Changes to a minibinder against a tetratricopeptide repeat protein

The target was a tetratricopeptide repeat-containing protein from unclassified Candidatus Kentron.

Target sequence: MRYRRRDPNNPVLMRAIAQYLDGISDYDEALEEVHELLQVAPDWFMAHNQAGYIKHETRPEETKEHYEKVVSLRPDHYIGYYNLACVYALANEFDKAIEYLETIVDRDDLTESYRIHGWNMDKDSDFDELKKSDKHAKRFAEIAGILNAGRGA

Starting binder sequence: DEKEFLRRLAAGEVSDEEVREFLADAESEEEAEEKKEFVLFVRLNKEEMGEDFVKMLEDEENAEIFLELAKEIVRFYLENGKSVAALQ

Predicted starting complex, target first:
Amino acid sequence: MRYRRRDPNNPVLMRAIAQYLDGISDYDEALEEVHELLQVAPDWFMAHNQAGYIKHETRPEETKEHYEKVVSLRPDHYIGYYNLACVYALANEFDKAIEYLETIVDRDDLTESYRIHGWNMDKDSDFDELKKSDKHAKRFAEIAGILNAGRGA
Amino acid sequence: DEKEFLRRLAAGEVSDEEVREFLADAESEEEAEEKKEFVLFVRLNKEEMGEDFVKMLEDEENAEIFLELAKEIVRFYLENGKSVAALQ
Repeated sequence: MRYRRRDPNNPVLMRAIAQYLDGISDYDEALEEVHELLQVAPDWFMAHNQAGYIKHETRPEETKEHYEKVVSLRPDHYIGYYNLACVYALANEFDKAIEYLETIVDRDDLTESYRIHGWNMDKDSDFDELKKSDKHAKRFAEIAGILNAGRGA
Repeated sequence: DEKEFLRRLAAGEVSDEEVREFLADAESEEEAEEKKEFVLFVRLNKEEMGEDFVKMLEDEENAEIFLELAKEIVRFYLENGKSVAALQ
């Protein structure tokens, strides 16, 4: 039986529940919860970001579509661009991954968004194979250095 | 009372000094990091959801559910070497 609330849907709580279910590896329930969330809040970037994140390593086309929607809904927030870079890095399309990371560092609003909200990209395993590429490793490290310089300030 | 602290934190009613006292109450370095990430998680949710987040927490049952989920996701992310900032 799927998790259900007795009262009307609250999208903030629904997103938190989907994150929790994903966090404990209950992926079928997490996907069902985020599907219901998207019915309630179809144009909320946080809902699409969550929908893309669940099992993103095994659902690259669906994940990409959700993250493209995130960029469309919030062109001033770093997260859609960052997550698209992750998608392309996992697909070994390192030129495209770097292009999305370049977009973040080249725009002051996105750089600031990353410095306020972002996680340390040096620790993100989605970039492990990109960091082994002779052609791309230096630029990745340079971008990470620029973005991390003001993180958590 | 943890739920009351959560509500006040979400509403912007907790000063920087109170946050420092909350962190200082930690009994270990692990607990201190969990408290820090909990504060971050609540602030990120308020930033993205605005007053809808504060209103959601006014319901006693919603606040209980969110508090428990927040503790679990913070612990999960820290155990995997990540910050809850990665959720955004």

Every structure and outcome here was computed, and none was measured.

Trial 1. We began with Phe41→Ile + Phe53→Ile + Gln88→Thr in the binder. Phe41 had grazed target Gln19, Phe53 had rested on target Val12, and Gln88 had no lasting partner. Against the starting design, our current lead, the predicted binding outcome was a large loss. The variant could not be placed reliably on the target. Removing two aromatic rings may have loosened the packing, but no single change could be blamed.

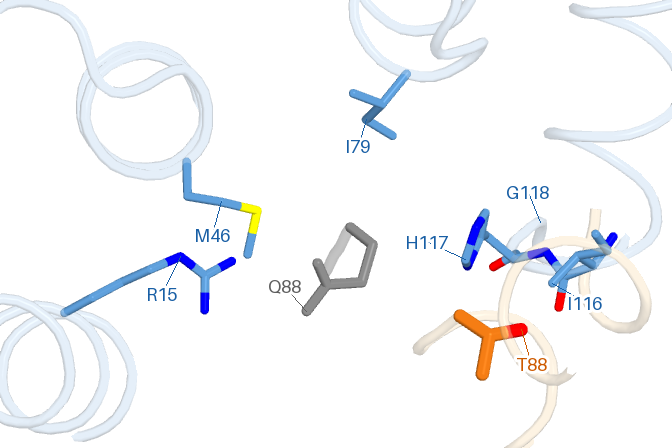
Gln88→Thr overlaid on the earlier pose, with the old side chain gray, the new one orange, and target residues including Arg15, Ile79 and His117 blue. The close-ups each come from a single predicted structure, whose polar contacts are dashed; a bond that most other predictions lack is treated as absent in the text.

Trial 2. Next came Met56→Tyr + Gln88→Leu. Binder Met56 had lain against target Asn10, Val12 and Leu13, while Gln88 had no steady contact. Predicted affinity worsened sharply relative to the current lead. No dependable binding arrangement emerged, so we could only suspect that a rigid tyrosine fitted poorly where a flexible methionine had been.

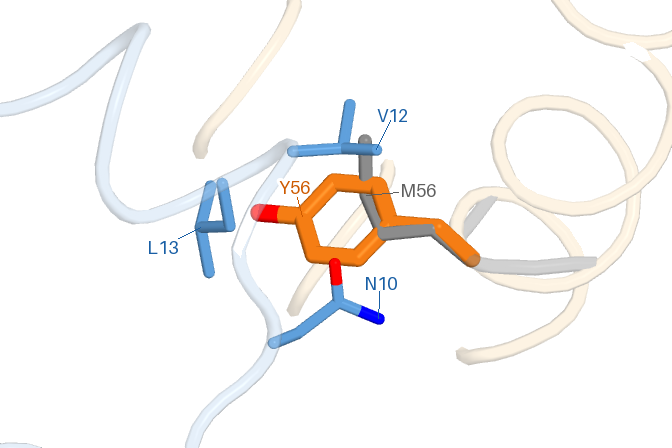
Met56→Tyr overlaid on the earlier pose, beside target Asn10, Val12 and Leu13.

Trial 3. Asn62→Arg + Leu69→His altered the binder's fifth helix, where Asn62 had touched target Leu13 and Leu69 had nestled among target Ala16, Ile17 and Tyr20. Carrying this pair, the binder was severely impaired in predicted binding compared with the current lead. Its position became uncertain, perhaps because polar histidine suited that greasy patch badly, although the arginine could also have contributed.

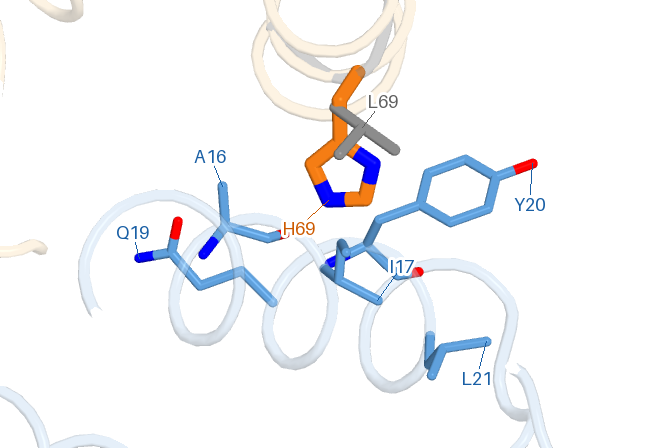
Leu69→His overlaid on the earlier pose, near target Ala16, Ile17 and Tyr20.

Trial 4. Leu87→Met + Gln88→Glu changed the binder's last two residues, of which only Leu87 had a steady partner, target Gln19. This variant's computed binding was weaker than that of the current lead. The tail seemed to matter, but without a trustworthy model of the complex, the contacts could not tell us why.

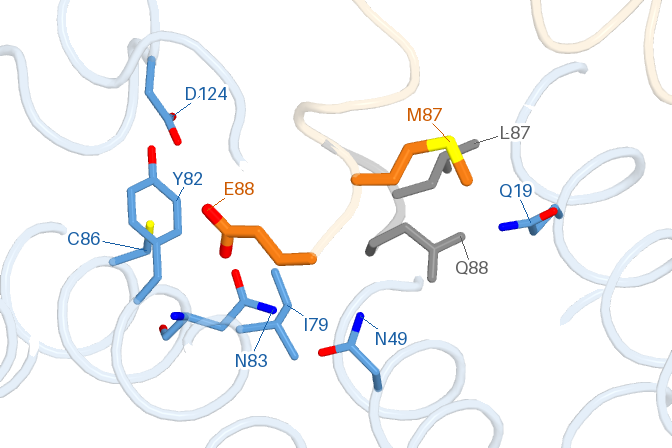
Leu87→Met + Gln88→Glu overlaid on the earlier pose, with target Gln19, Asn49 and Ile79.

Trial 5. Met49→Arg + Leu69→Pro replaced two hydrophobic binder residues. Met49 had contacted target Val12, Arg15 and Trp44, and Leu69 target Ala16, Ile17 and Tyr20. Under these changes, the interface was predicted to become far weaker than the current lead's. No convincing placement was found. Proline tends to break helices, which made it a plausible cause in the middle of the fifth.

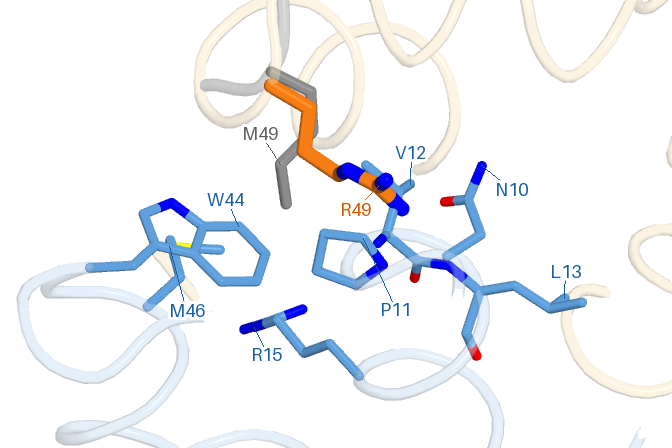
Met49→Arg overlaid on the earlier pose, near target Val12, Arg15 and Trp44.

Trial 6. In Met56→Asn + Leu87→Glu, the binder gave up the methionine lying on target Asn10, Val12 and Leu13, and the leucine on target Gln19. Compared with the current lead, the modelled binding outcome was a heavy loss. The new contacts could not be established, though making both side chains polar may have cost hydrophobic packing. The starting design remained the current lead.

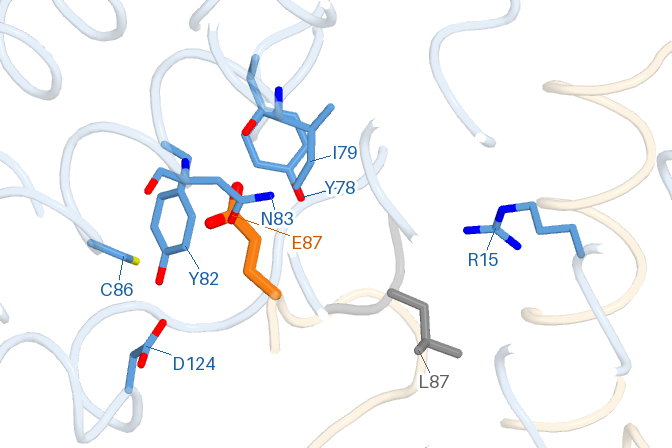
Leu87→Glu overlaid on the earlier pose, with target Arg15, Tyr78 and Ile79.

Trial 7. Met49→Phe + Met56→Ala changed two binder methionines that shared target Val12. The first had also touched target Arg15 and Trp44, the second target Asn10 and Leu13. Predicted affinity improved, and this variant became the current lead. Phe49 kept the old partners and added target Pro11, while Ala56 retained only Val12. Elsewhere, binder Asp59 formed a salt bridge with target Arg6, binder Phe66 reached target Val12, and binder Leu69 reached target Tyr3. The ring probably covered its patch well, and the small alanine may have let the binder settle closer, but neither was tested alone.

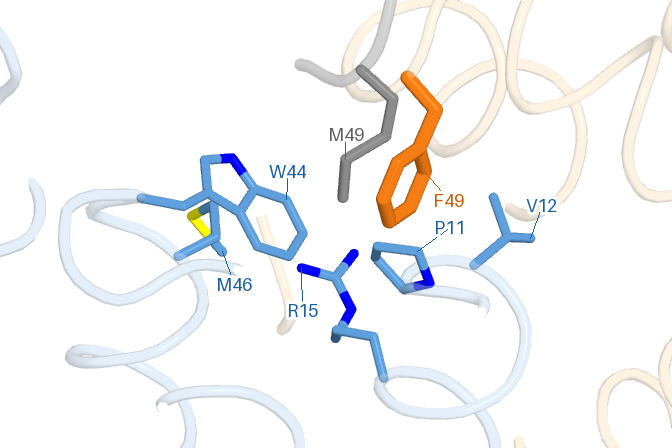
Met49→Phe among target Pro11, Val12, Arg15 and Trp44.

Trial 8. Then came Glu48→Met + Leu69→His + Glu72→Tyr. In the current lead, Glu48 had paired its charge with target Arg15 and touched target Met46. Leu69 had contacted target Tyr3, Ala16, Ile17 and Tyr20, and Glu72 had leaned on that same Tyr20. With these three changes, the binder's expected binding was greatly impaired, and it found no well-defined position. Losing a salt bridge and putting histidine on a hydrophobic patch were both plausible causes.

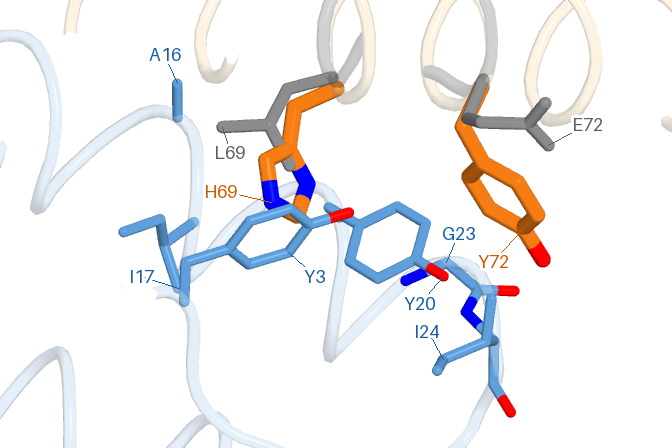
Leu69→His + Glu72→Tyr overlaid on the earlier pose, with target Tyr3, Ala16, Ile17 and Tyr20.

Trial 9. Ala70→Ser + Glu72→Asp + Phe76→Ile all lay in the binder's fifth helix. Ala70 had no regular partner, Glu72 had touched target Tyr20, and Phe76 had covered target Tyr20, Gly23 and Ile24. This variant's predicted binding was stronger than that of the current lead, which it replaced. Asp72 kept Tyr20 and added a salt bridge to target Arg2 and a hydrogen bond to target Tyr3. Ile76 stayed on Tyr20 and Gly23, Ser70 made no steady contact, and binder Asp59 lost its bridge to target Arg6. The shorter acid may have been better placed for the start of the target chain, though its contribution was not isolated.

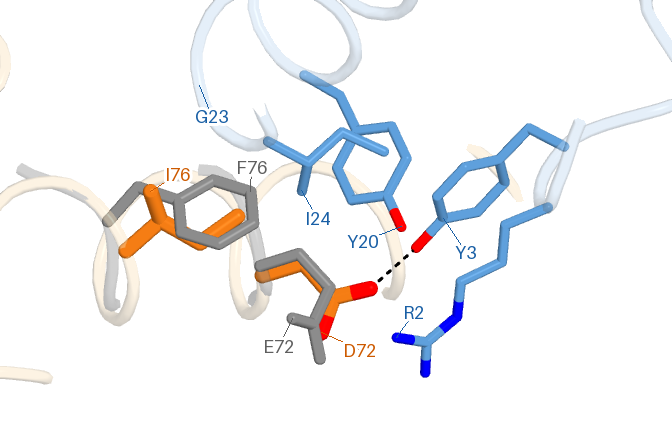
Glu72→Asp + Phe76→Ile with target Arg2, Tyr3, Tyr20, Gly23 and Ile24.

Trial 10. Leu44→Met + Glu48→Asp took us to the binder's third helix. Leu44 had only brushed target His117, while Glu48 had bridged to target Arg15 and rested on target Met46. Computed affinity improved over the current lead, and both changes were carried forward. Met44 had no steady partner, whereas Asp48 kept both interactions and also lay against Arg15. A snugger fit around that arginine might have explained the gain, although an indirect effect of Met44 remained possible.

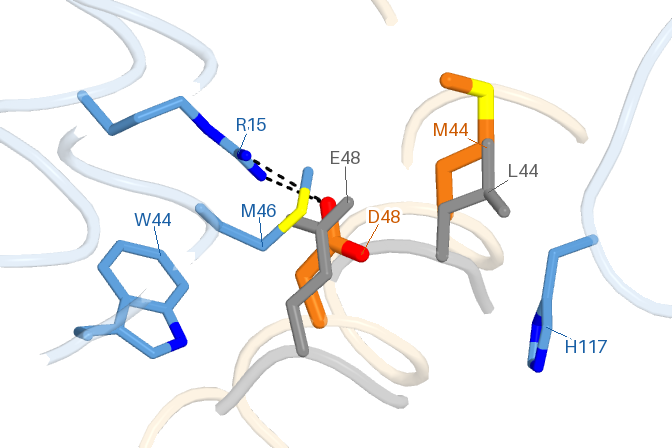
Leu44→Met + Glu48→Asp near target Arg15, Trp44, Met46 and His117.

Trial 11. Tyr77→Phe + Gln88→Leu removed two polar groups from the binder. Tyr77 had hydrogen-bonded to target Tyr53, and Gln88 by now had a hydrogen bond to target Tyr78 and a backbone one with target Asn49. The predicted interface became neither clearly stronger nor weaker, so the current lead stayed. Phe77 merely skimmed Tyr53, and Leu88 settled on target Ile79. Either the new hydrophobic contact offset the lost bonds, or those bonds had been worth little.

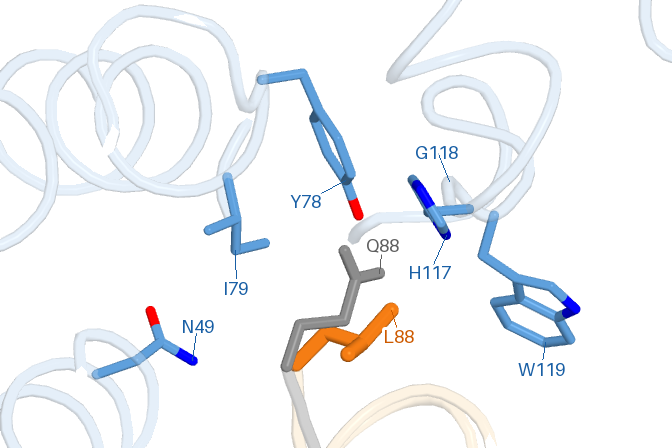
Gln88→Leu with target Asn49, Tyr78 and Ile79.

Trial 12. Next was Asp48→Asn + Phe49→Tyr + Phe53→Tyr. Binder Asp48 had engaged target Arg15 and Met46, Phe49 had covered target Pro11, Val12, Arg15 and Trp44, and Phe53 had shared Val12. The predicted binding outcome against the current lead was a large loss. Neutral Asn48 kept only Met46. Tyr49 hydrogen-bonded to Arg15 and reached Met46 but left Pro11, and Tyr53 scarcely met Val12. Binder Asn45, Ala56 and Asn62 also lost contacts. The missing charge and two hydroxyls near a hydrophobic surface probably unsettled this whole region.

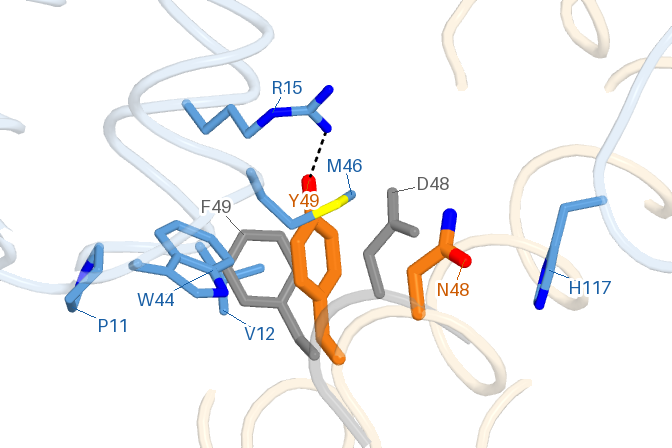
Asp48→Asn + Phe49→Tyr among target Pro11, Val12, Arg15, Trp44 and Met46.

Trial 13. Asp48→Gln + Phe49→Glu + Asp72→Glu changed the binder's salt-bridge partners for target Arg15 and Arg2, along with the ring on target Pro11, Val12, Arg15 and Trp44. Carrying these changes, the binder was predicted to bind less well than the current lead. Gln48 hydrogen-bonded to Arg15, and Glu49 took over that salt bridge but lost Pro11. Glu72 touched only target Tyr20, giving up Arg2 and Tyr3. This suggested that the placement of a charge mattered as well as its sign.

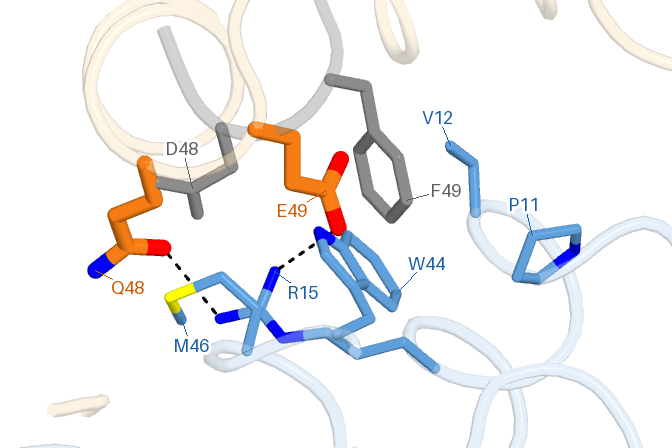
Asp48→Gln + Phe49→Glu with target Val12, Arg15, Trp44 and Met46.

Trial 14. Before Asp48→Tyr + Ala86→Val, binder Asp48 had held target Arg15 and Met46, and Ala86 had rested on target Trp119 with a backbone hydrogen bond to target Tyr53. The variant's modelled binding was weaker than that of the current lead. Tyr48 kept only Met46, and Val86 hardly reached either old partner. The lost salt bridge was one likely cost, and a branched valine displacing the tail was another.

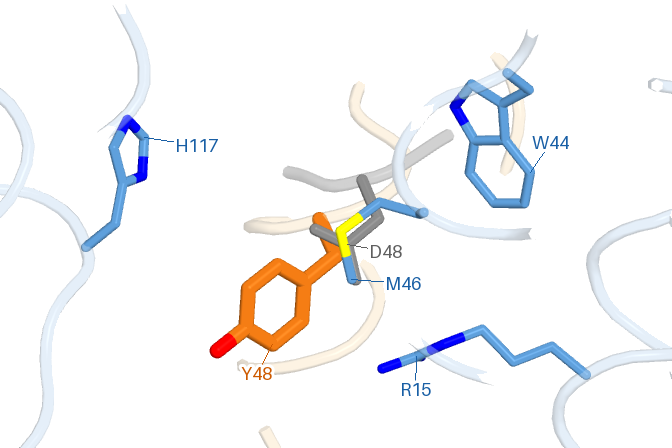
Asp48→Tyr near target Arg15, Trp44, Met46 and His117.

Trial 15. Glu47→Ser + Asp52→Val + Leu69→Tyr spanned three binder helices. Glu47 had hydrogen-bonded to and lain against target His117, Asp52 had grazed target Val12, and Leu69 had sat among target Tyr3, Ala16, Ile17 and Tyr20. Under these changes, the computed interface became weaker than the current lead's. Ser47 nearly lost His117, Val52 made only glancing contacts, and Tyr69 left Ala16. Serine was probably too short, and tyrosine may have fitted less neatly than leucine.

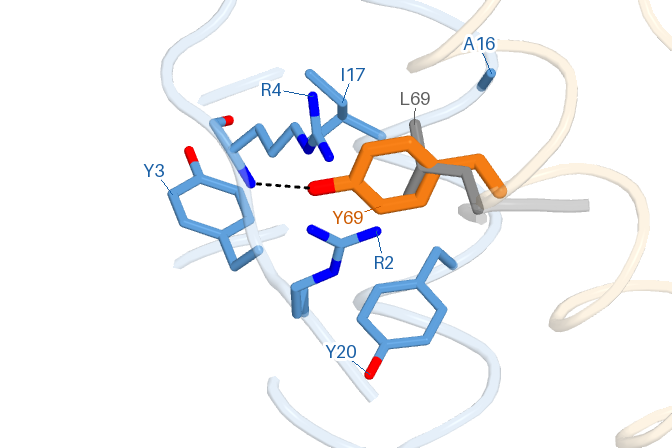
Leu69→Tyr with target Tyr3, Ala16, Ile17 and Tyr20.

Trial 16. Phe49→Arg + Ile76→Val replaced the binder's ring on target Pro11, Val12, Arg15 and Trp44, and shortened its side chain on target Tyr20, Gly23 and Ile24. The predicted binding outcome was roughly a wash, and the current lead was kept. Val76 held all three partners, while Arg49 held all but Arg15. Arginine's long carbon stem may have stood in for the ring, and new contacts from binder Ile65 to target Arg6 and Leu13 may have helped.

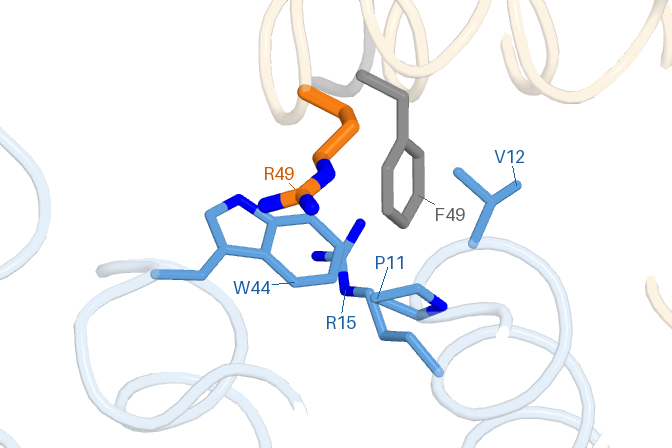
Phe49→Arg among target Pro11, Val12, Arg15 and Trp44.

The best design overall came from trial 10 and was predicted to bind far better than the start, with a confidently modelled interface. It carried Leu44→Met + Glu48→Asp + Met49→Phe + Met56→Ala + Ala70→Ser + Glu72→Asp + Phe76→Ile.

Final binder sequence: DEKEFLRRLAAGEVSDEEVREFLADAESEEEAEEKKEFVLFVRMNKEDFGEDFVKALEDEENAEIFLELSKDIVRIYLENGKSVAALQ

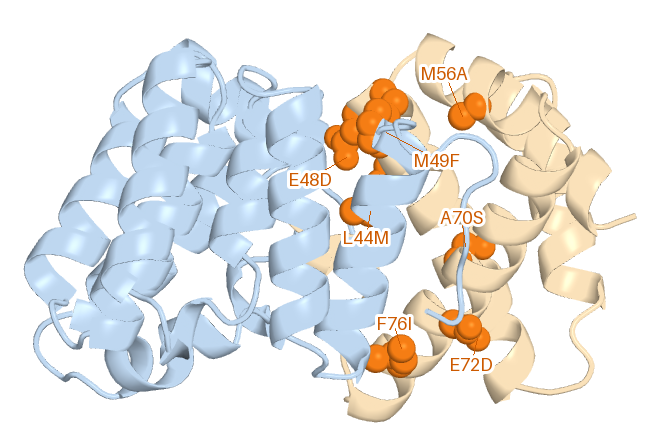
The whole final complex, with the target pale blue, the binder pale orange, and side chains that differ from the start as orange spheres.

So what did this target want? Changes always came in groups, so each preference was an inference. The predictions favored a hydrophobic centre, with binder Phe49 and Phe53 around target Val12, a small Ala56 beside them, and binder Leu69 on target Ala16, Ile17 and Tyr20. Binder position 49 also appeared to tolerate arginine, and isoleucine or valine sufficed at position 76.

Around that centre, they favored short acids: binder Asp48 for target Arg15, and binder Asp72 for target Arg2 and Tyr3. Binder Glu47 on target His117 and a compact Ala86 on target Trp119 seemed worth keeping, while the hydrogen bonds of binder Tyr77 and Gln88 looked replaceable. The predictions argued against variants that neutralized binder position 48, replaced Phe53 or Leu87, put tyrosine or asparagine at 56, or exchanged Leu69 for histidine, proline or tyrosine.